Side-chain swaps in a minibinder against a bacterial Fido domain

The starting design is a helical minibinder of 65 residues that lies against a bacterial Fido domain-containing protein, mainly through its first and fourth helices. Nothing here was measured: the structures and the effects on binding are all computed predictions.

Target sequence: MPEREYLHLDAEAVLAIHVEVLAAHGGTPGLRERGLLESAVAAPQASFGGTPLISDPVEIAAAYLFYLCRNHAFVDGNKRTALAAALVFRRANGLLPDPDLPASKIDDWETLVLEVAASRIDRDETTSRLRTLLRARKRRR

Starting design: PLLEYVLLFLALIRAYREATPEEREEVKREYAEKIREKFGGEEAEYDLSDEGSRNLELMVAFMLL

Predicted structure:
């Protein structure tokens, strides 16, 4: 049994994130299908017999990013909502350490989301890429 | 059960975005008080720390630009 359980997003939390994403970046509001959203939120927190199927918090965040991006539940803002949801999950669980998330590297994060959306990488590769970005340290230039 | 946390955090992001530089410390302090009331002092302490502030700036930058 895992020693730690994480706090998870529900569909309403992701809907709230999406509203703020559109307020910031524009786009057409709308949820294409609620079932697509609910499925994307359910997968990262899936359990069997009270035991989470995904116990690694980097893999959990990657699952939020991957399924929210790929299920495409919203009219617009799917990529940004997926990334924001993954980062909100980590922040809410105290998992965003200072040296691993330099603000100047937003382009690297956007590239990751674009590759997920383009179906160029699977969930395992998404996890690997996310782990690298979360360990990145600020460097000059 | 993260909904309450998320709603508070999104309210912070919006208020921080709309605040002048002079207003931003008050905005963060009000947010920390609400988090302390609902989730405990350790969560509020992180959000006010240098590390929490940098992560807030990243989230604001990502969600706003």
């Amino acid at each position: 049994m895992p020693e730690r359980e994480y706090l998870h997003l529900d569909a309403e939390a992701v809907l709230a994130i999406h509203v703020e994403v559109l307020a910031a970046h524009g786009g057409t509001p709308g949820l294409r299908e609620r079932g697509l959203l609910e499925s994307a939120v359910a997968a990262p927190q899936a359990s069997f017999g009270g035991t989470p199927l995904i116990s690694d918090p980097v893999e959990i965040a990657a699952a939020y990013l991957f399924y929210l991006c790929r299920n495409h539940a919203f009219v617009d803002g799917n990529k940004r909502t997926a990334l924001a949801a993954a980062l909100v999950f980590r922040r809410a669980n105290g998992l965003l350490p200072d040296p691993d998330l330099p603000a100047s590297k937003i382009d690297d994060w956007e590239t990751l989301v674009l590759e997920v959306a383009a179906s160029r990488i699977d969930r395992d590769e998404t996890t690997s890429r996310l782990r690298t970005l979360l360990r990145a340290r600020k460097r000059r230039r | 059960p993260l909904l309450e946390y998320v709603l508070l955090f999104l309210a912070l992001i919006r208020a921080y975005r709309e605040a002048t530089p002079e207003e931003r410390e008050e905005v963060k302090r009000e947010y920390a008080e609400k988090i302390r009331e609902k989730f405990g002092g350790e969560e509020a302490e992180y959000d006010l720390s240098d590390e929490g502030s940098r992560n807030l700036e990243l989230m604001v930058a990502f969600m706003l630009l």

Along binder helix 1, L2, L3, Y5, V6, F9 and L10 form a largely hydrophobic stripe that covers target residues between L7 and E20, along with V88, R91 and A92. Binder R14 ends the stripe with a salt bridge to target E20. Helix 4 runs from the target loop around L96 and D98, past L87 and L83, to H25. From helix 3, binder Y46 hydrogen bonds to the backbone of target L96, and binder D47 pairs with target R91. Each mutant is made from the best design so far, the template, and is compared with it.

R14H + M63N comes out behind in the prediction. The swaps remove the arginine that pairs with target E20 and the methionine that lies against target E20 and V21. The mutant cannot be placed reliably, so its contacts are unknown, and either loss could be responsible.

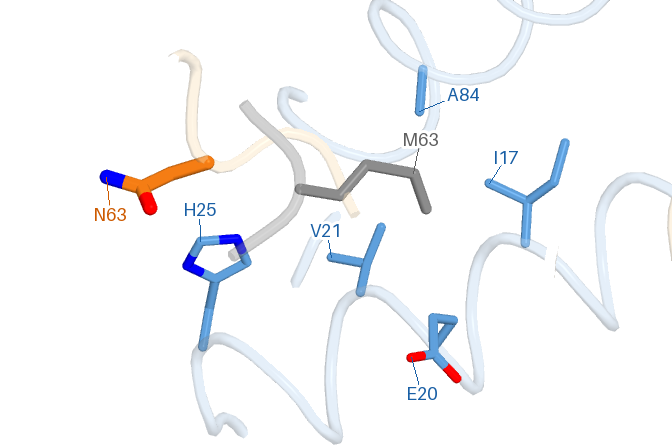
M63N near target E20, V21 and H25, with the old side chain in gray, the new one in orange and target residues in blue. The close-ups each come from a single predicted structure, whose polar contacts are dashed; some don't hold up in repeat predictions, and the text doesn't count them.

With F62A, predicted affinity falls. The phenylalanine on binder helix 4 rests against target L83. The alanine mutant has no dependable pose, but a lone methyl group is plausibly too little to cover this hydrophobic spot.

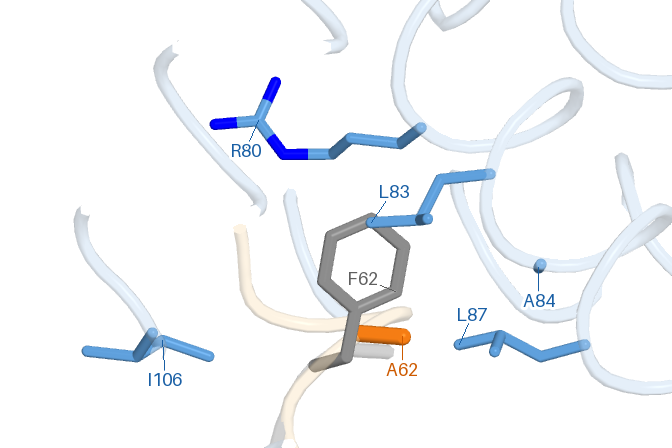
F62A beside target L83, A84 and L87.

Predicted affinity decreases with R17A. The arginine on binder helix 1 only grazes target E20 and A24, and the mutant's placement is uncertain, so the contacts do not explain the loss. The starting design remains the template.

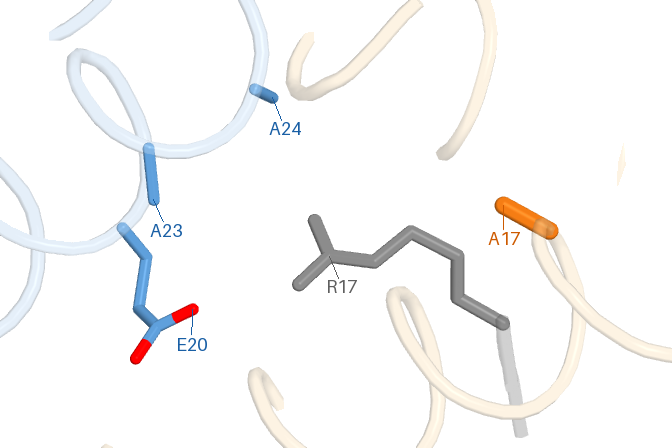
R17A near target E20, A23 and A24.

F62V comes out far ahead in the prediction and becomes the template. Valine keeps the contact with target L83 and adds A84. The rest of the interface shifts too: binder V6 moves from target I17 to V88, binder L58 reaches target L87, and binder Y46 meets target R91, while the backbone hydrogen bonds at target L96 and H25 are lost. My reading is that a compact, branched side chain fills the space that alanine leaves and lets the helix settle better than a rigid ring does.

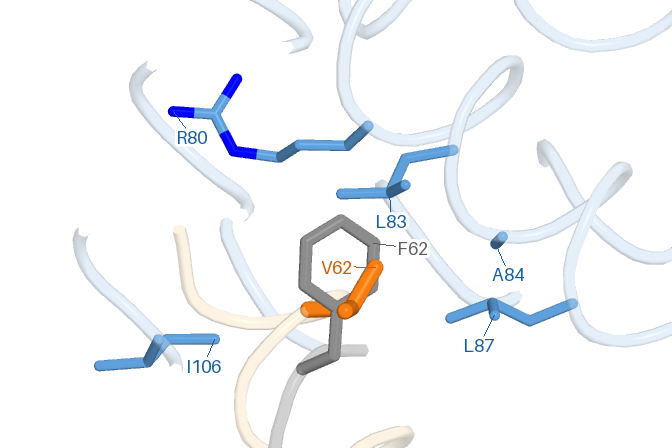
F62V among target L83, A84, L87 and I106.

With D47F, predicted affinity rises, and the swap is carried forward. On binder helix 3, a salt bridge to target R91 gives way to a ring lying against the same residue. Arginine offers both an aliphatic stem and a flat charged group to an aromatic partner, and covering these may be worth more than an ion pair that has to compete with water.

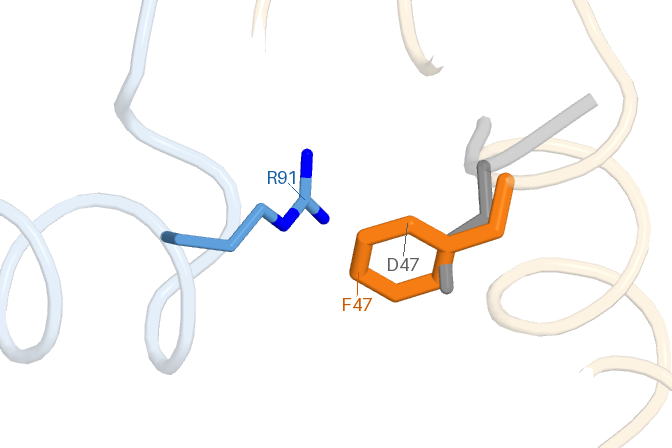
D47F next to target R91.

Predicted affinity falls steeply with L58V. In the template, this helix 4 leucine reaches target L87, P99 and W109, whereas valine touches only L101. Binder E51 and R54 also lose their contacts with target D98. Valine is probably too short to span this hydrophobic patch, and it is a poorer helix former as well.

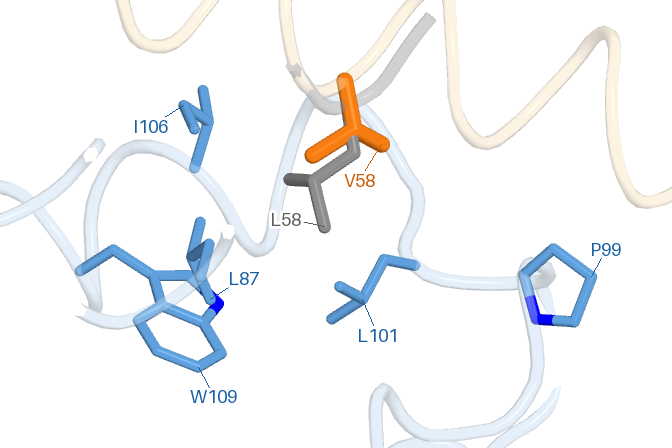
L58V with target L87, P99, L101 and W109.

F9R + R14H lands far behind in the prediction. Binder F9 normally covers target V88 and R91, and binder R14 pairs with target E20. No trustworthy pose emerges for the mutant. Putting a positive charge beside target R91 while giving up a salt bridge looks costly, though the two effects cannot be separated.

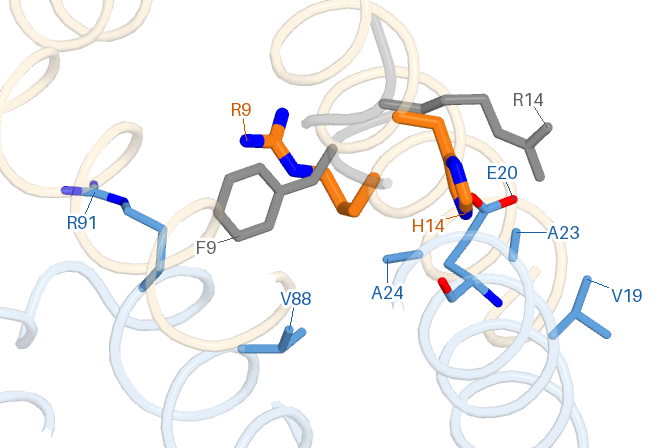
F9R + R14H laid onto the earlier design's pose, near target E20, V88 and R91.

For A61R + M63I, predicted affinity decreases sharply. In the template, binder A61 sits against target I106 and binder M63 against target E20. The new contacts cannot be read with confidence. A long charged residue may fit badly against the target isoleucine, or a branched one may be a poor substitute for the flexible methionine.

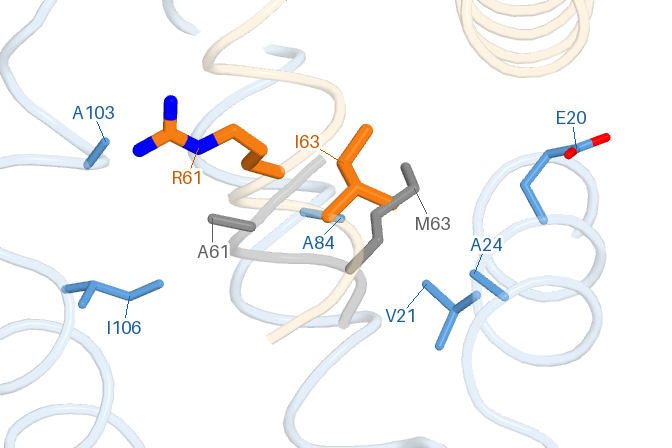
A61R + M63I near target E20, A24, A103 and I106.

N55W leaves predicted affinity about the same and is not kept. The asparagine on binder helix 4 touches target L96 and P99 and hydrogen bonds to the backbone of P97. Tryptophan instead spreads over target V88, R91 and L96. Binder L65 gains a packing contact with target R80, but binder V6 leaves target V88 and the contacts with target D98 go. Gains and losses appear to cancel.

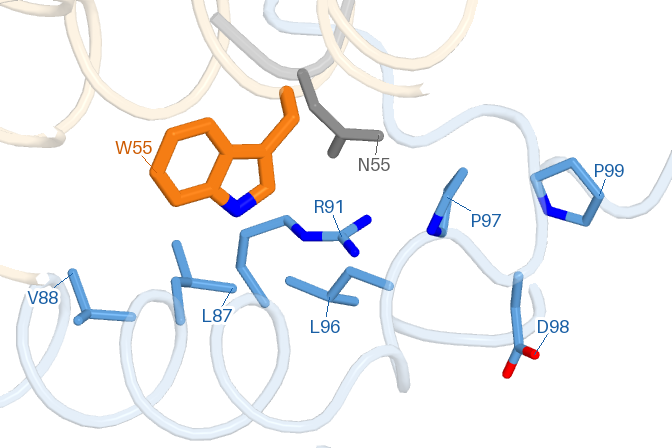
N55W among target V88, R91, L96 and P97.

L65N comes out behind in the prediction. The binder's terminal leucine lies against target I106 and E110 and makes backbone hydrogen bonds with H25 and R80, while asparagine only brushes the latter two. Binder V62 and M63 pick up backbone bonds to those same target residues, but other contacts slip, including the salt bridge to target D98. The likely cost is the lost hydrophobic cover over target I106.

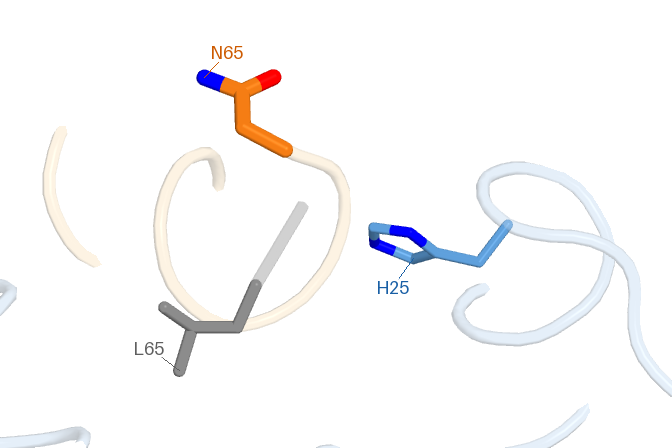
L65N near target H25, with the old binder laid onto the new pose.

With L2W + R17W, predicted affinity falls a long way. Binder L2 nestles against target L7, H8 and L9, but tryptophan there keeps only L7. At binder position 17, tryptophan touches target A24 just as arginine does in the template. The visible loss is at position 2, which suggests a poor fit of the large ring along that loop, although neither swap is tested alone.

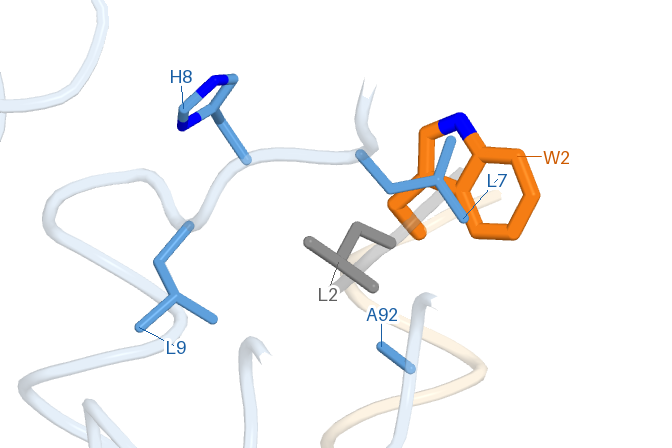
L2W beside target L7, H8 and L9.

V62Y comes out far behind in the prediction. Valine here touches target L83, A84 and L87. Tyrosine gives up A84, extends to target I106 and W109, and hydrogen bonds to W109 and the backbone of P102. Yet binder L58 loses target L87, and the contacts with target D98 disappear. As with phenylalanine, the ring may hinder the seating of helix 4, and extra local contacts do not make up for it.

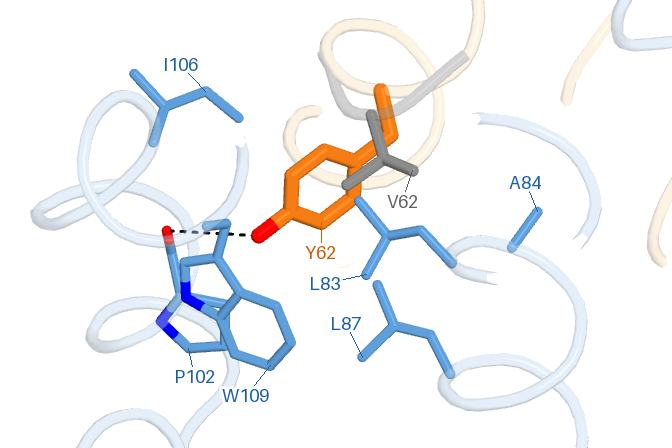
V62Y among target L83, L87, P102 and W109.

Predicted affinity decreases greatly with Y5L. Both side chains touch target A92, and elsewhere binder M59 merely shifts from target A84 to V88. These contacts do not account for so large an effect, though a flat ring may cover this part of the target better than leucine can.

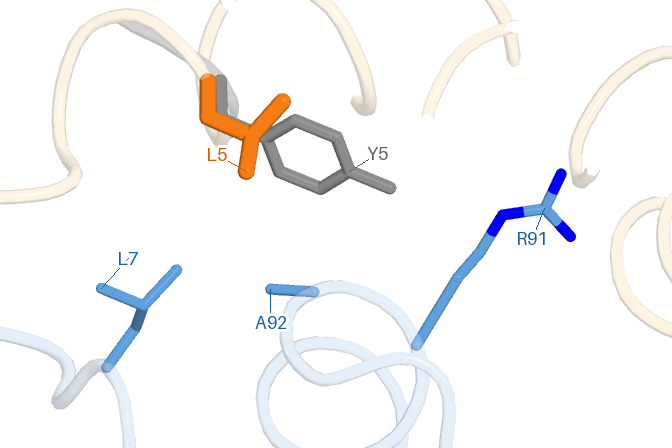
Y5L near target L7, R91 and A92.

Y5F + F47E comes out about level in the prediction, so the template stays. Phenylalanine at binder position 5 keeps target A92 and adds R91, while glutamate at binder position 47 replaces the ring contact on R91 with a salt bridge. The tyrosine hydroxyl seems dispensable in this setting, but a gain from one swap could be hiding a loss from the other.

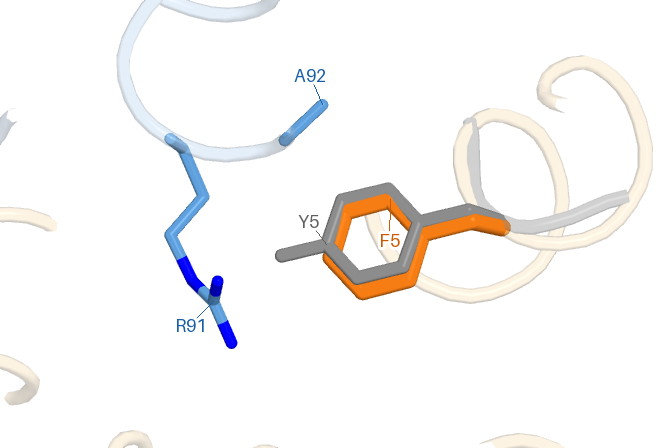
Y5F beside target R91 and A92.

With L2I + N55L, predicted affinity increases, and both swaps enter the template. Isoleucine holds the same contacts with target L7, H8 and L9. Leucine at binder position 55 gives up target P99 and the hydrogen bond to P97, and lies against R91 and L96. Binder Y46 regains its bond to the target L96 backbone and binder L65 settles against target R80, while binder V6 leaves target V88 and the contacts with target D98 are lost. The larger change in contacts is at position 55, but the gain belongs to the pair.

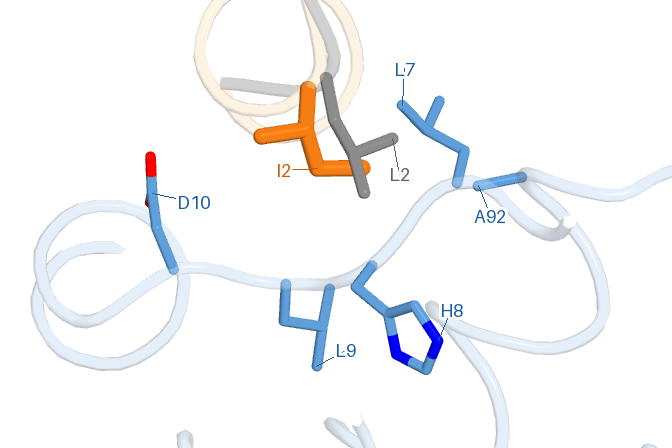
L2I alongside target L7, H8 and L9.

Predicted affinity holds roughly steady with L58F, and leucine stays. The ring keeps the leucine's contacts with target L87, L101 and W109 and adds P102, A103 and I106. Taken with the valine result, this suggests that the side chain needs enough reach to meet target L87 and W109, and that further bulk adds little.

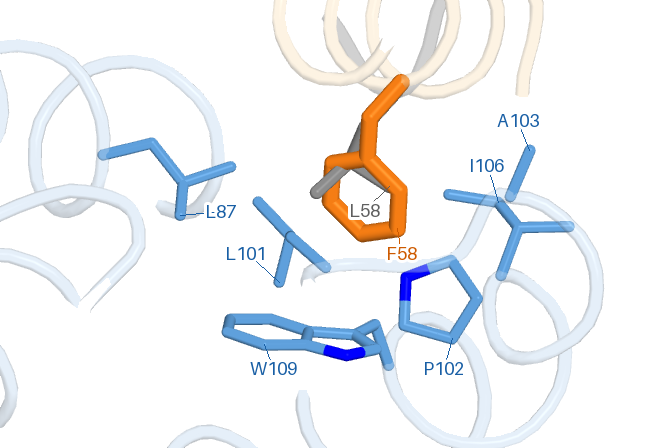
L58F among target L87, L101, I106 and W109.

V62L is about even with the template in the prediction and is not adopted. Leucine keeps target L83 and trades A84 for L87, I106 and W109, while binder L65 exchanges its packing against target R80 for a backbone hydrogen bond. Across the variants at binder position 62, a medium aliphatic side chain seems to fit best, with alanine too small and the aromatic rings too bulky or rigid.

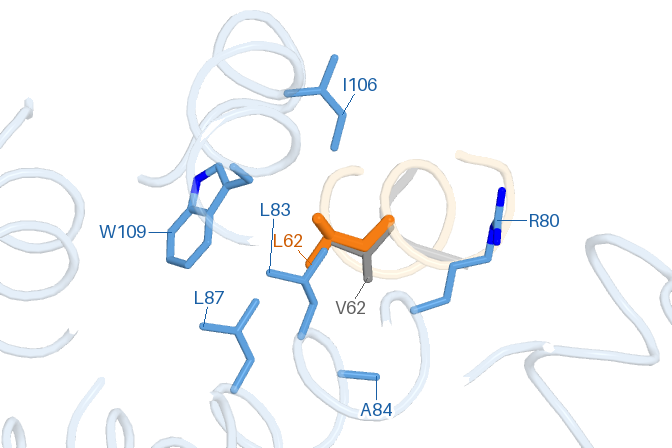
V62L with target L83, A84, L87 and W109.

The best design overall carries L2I + D47F + N55L + F62V. It comes out far ahead of the starting design in the prediction, and its interface is modelled with confidence.

Final design: PILEYVLLFLALIRAYREATPEEREEVKREYAEKIREKFGGEEAEYFLSDEGSRLLELMVAVMLL

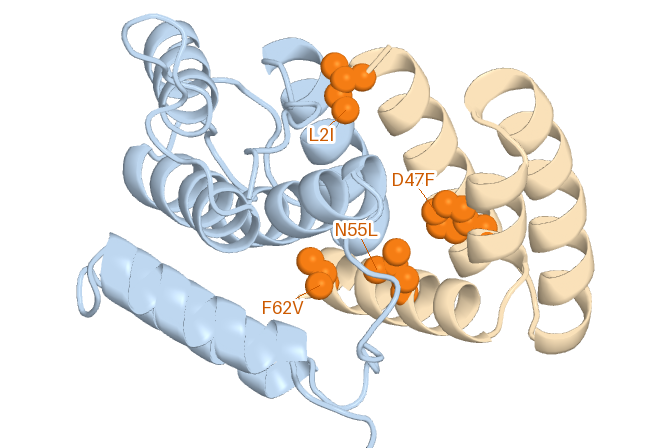
The whole final complex, with the target in pale blue, the binder in pale orange and the side chains that differ from the start as orange spheres.

The predictions favor a binder that covers this target's hydrophobic surface with side chains of the right size. On binder helix 4, that means valine or leucine at position 62 against target L83, and leucine or phenylalanine at position 58 to reach target L87, L101 and W109. A terminal leucine at binder position 65 covers target I106. Around target R91, they favor an aromatic and aliphatic surround from binder F9, Y46, F47 and L55, with binder E43 supplying a salt bridge. On helix 1, they favor an aromatic ring at position 5 over target A92 and leucine or isoleucine at position 2 along the target's L7 to L9 loop. Binder R14 and R17 are best retained near target E20 and A24.

The clearest things to avoid in the binder, on these predictions, are alanine or an aromatic ring at 62, a side chain as short as valine at 58, leucine at 5, alanine at 17 and asparagine at 65. Tryptophan at 2 or 17, arginine at 9 or 61, histidine at 14, and asparagine or isoleucine at 63 are also suspect, though each appears only in paired swaps. Added bulk or an extra hydrogen bond is no assurance of higher predicted affinity, and the favored side chains appear to be those that fill their own site while leaving their neighbors well seated.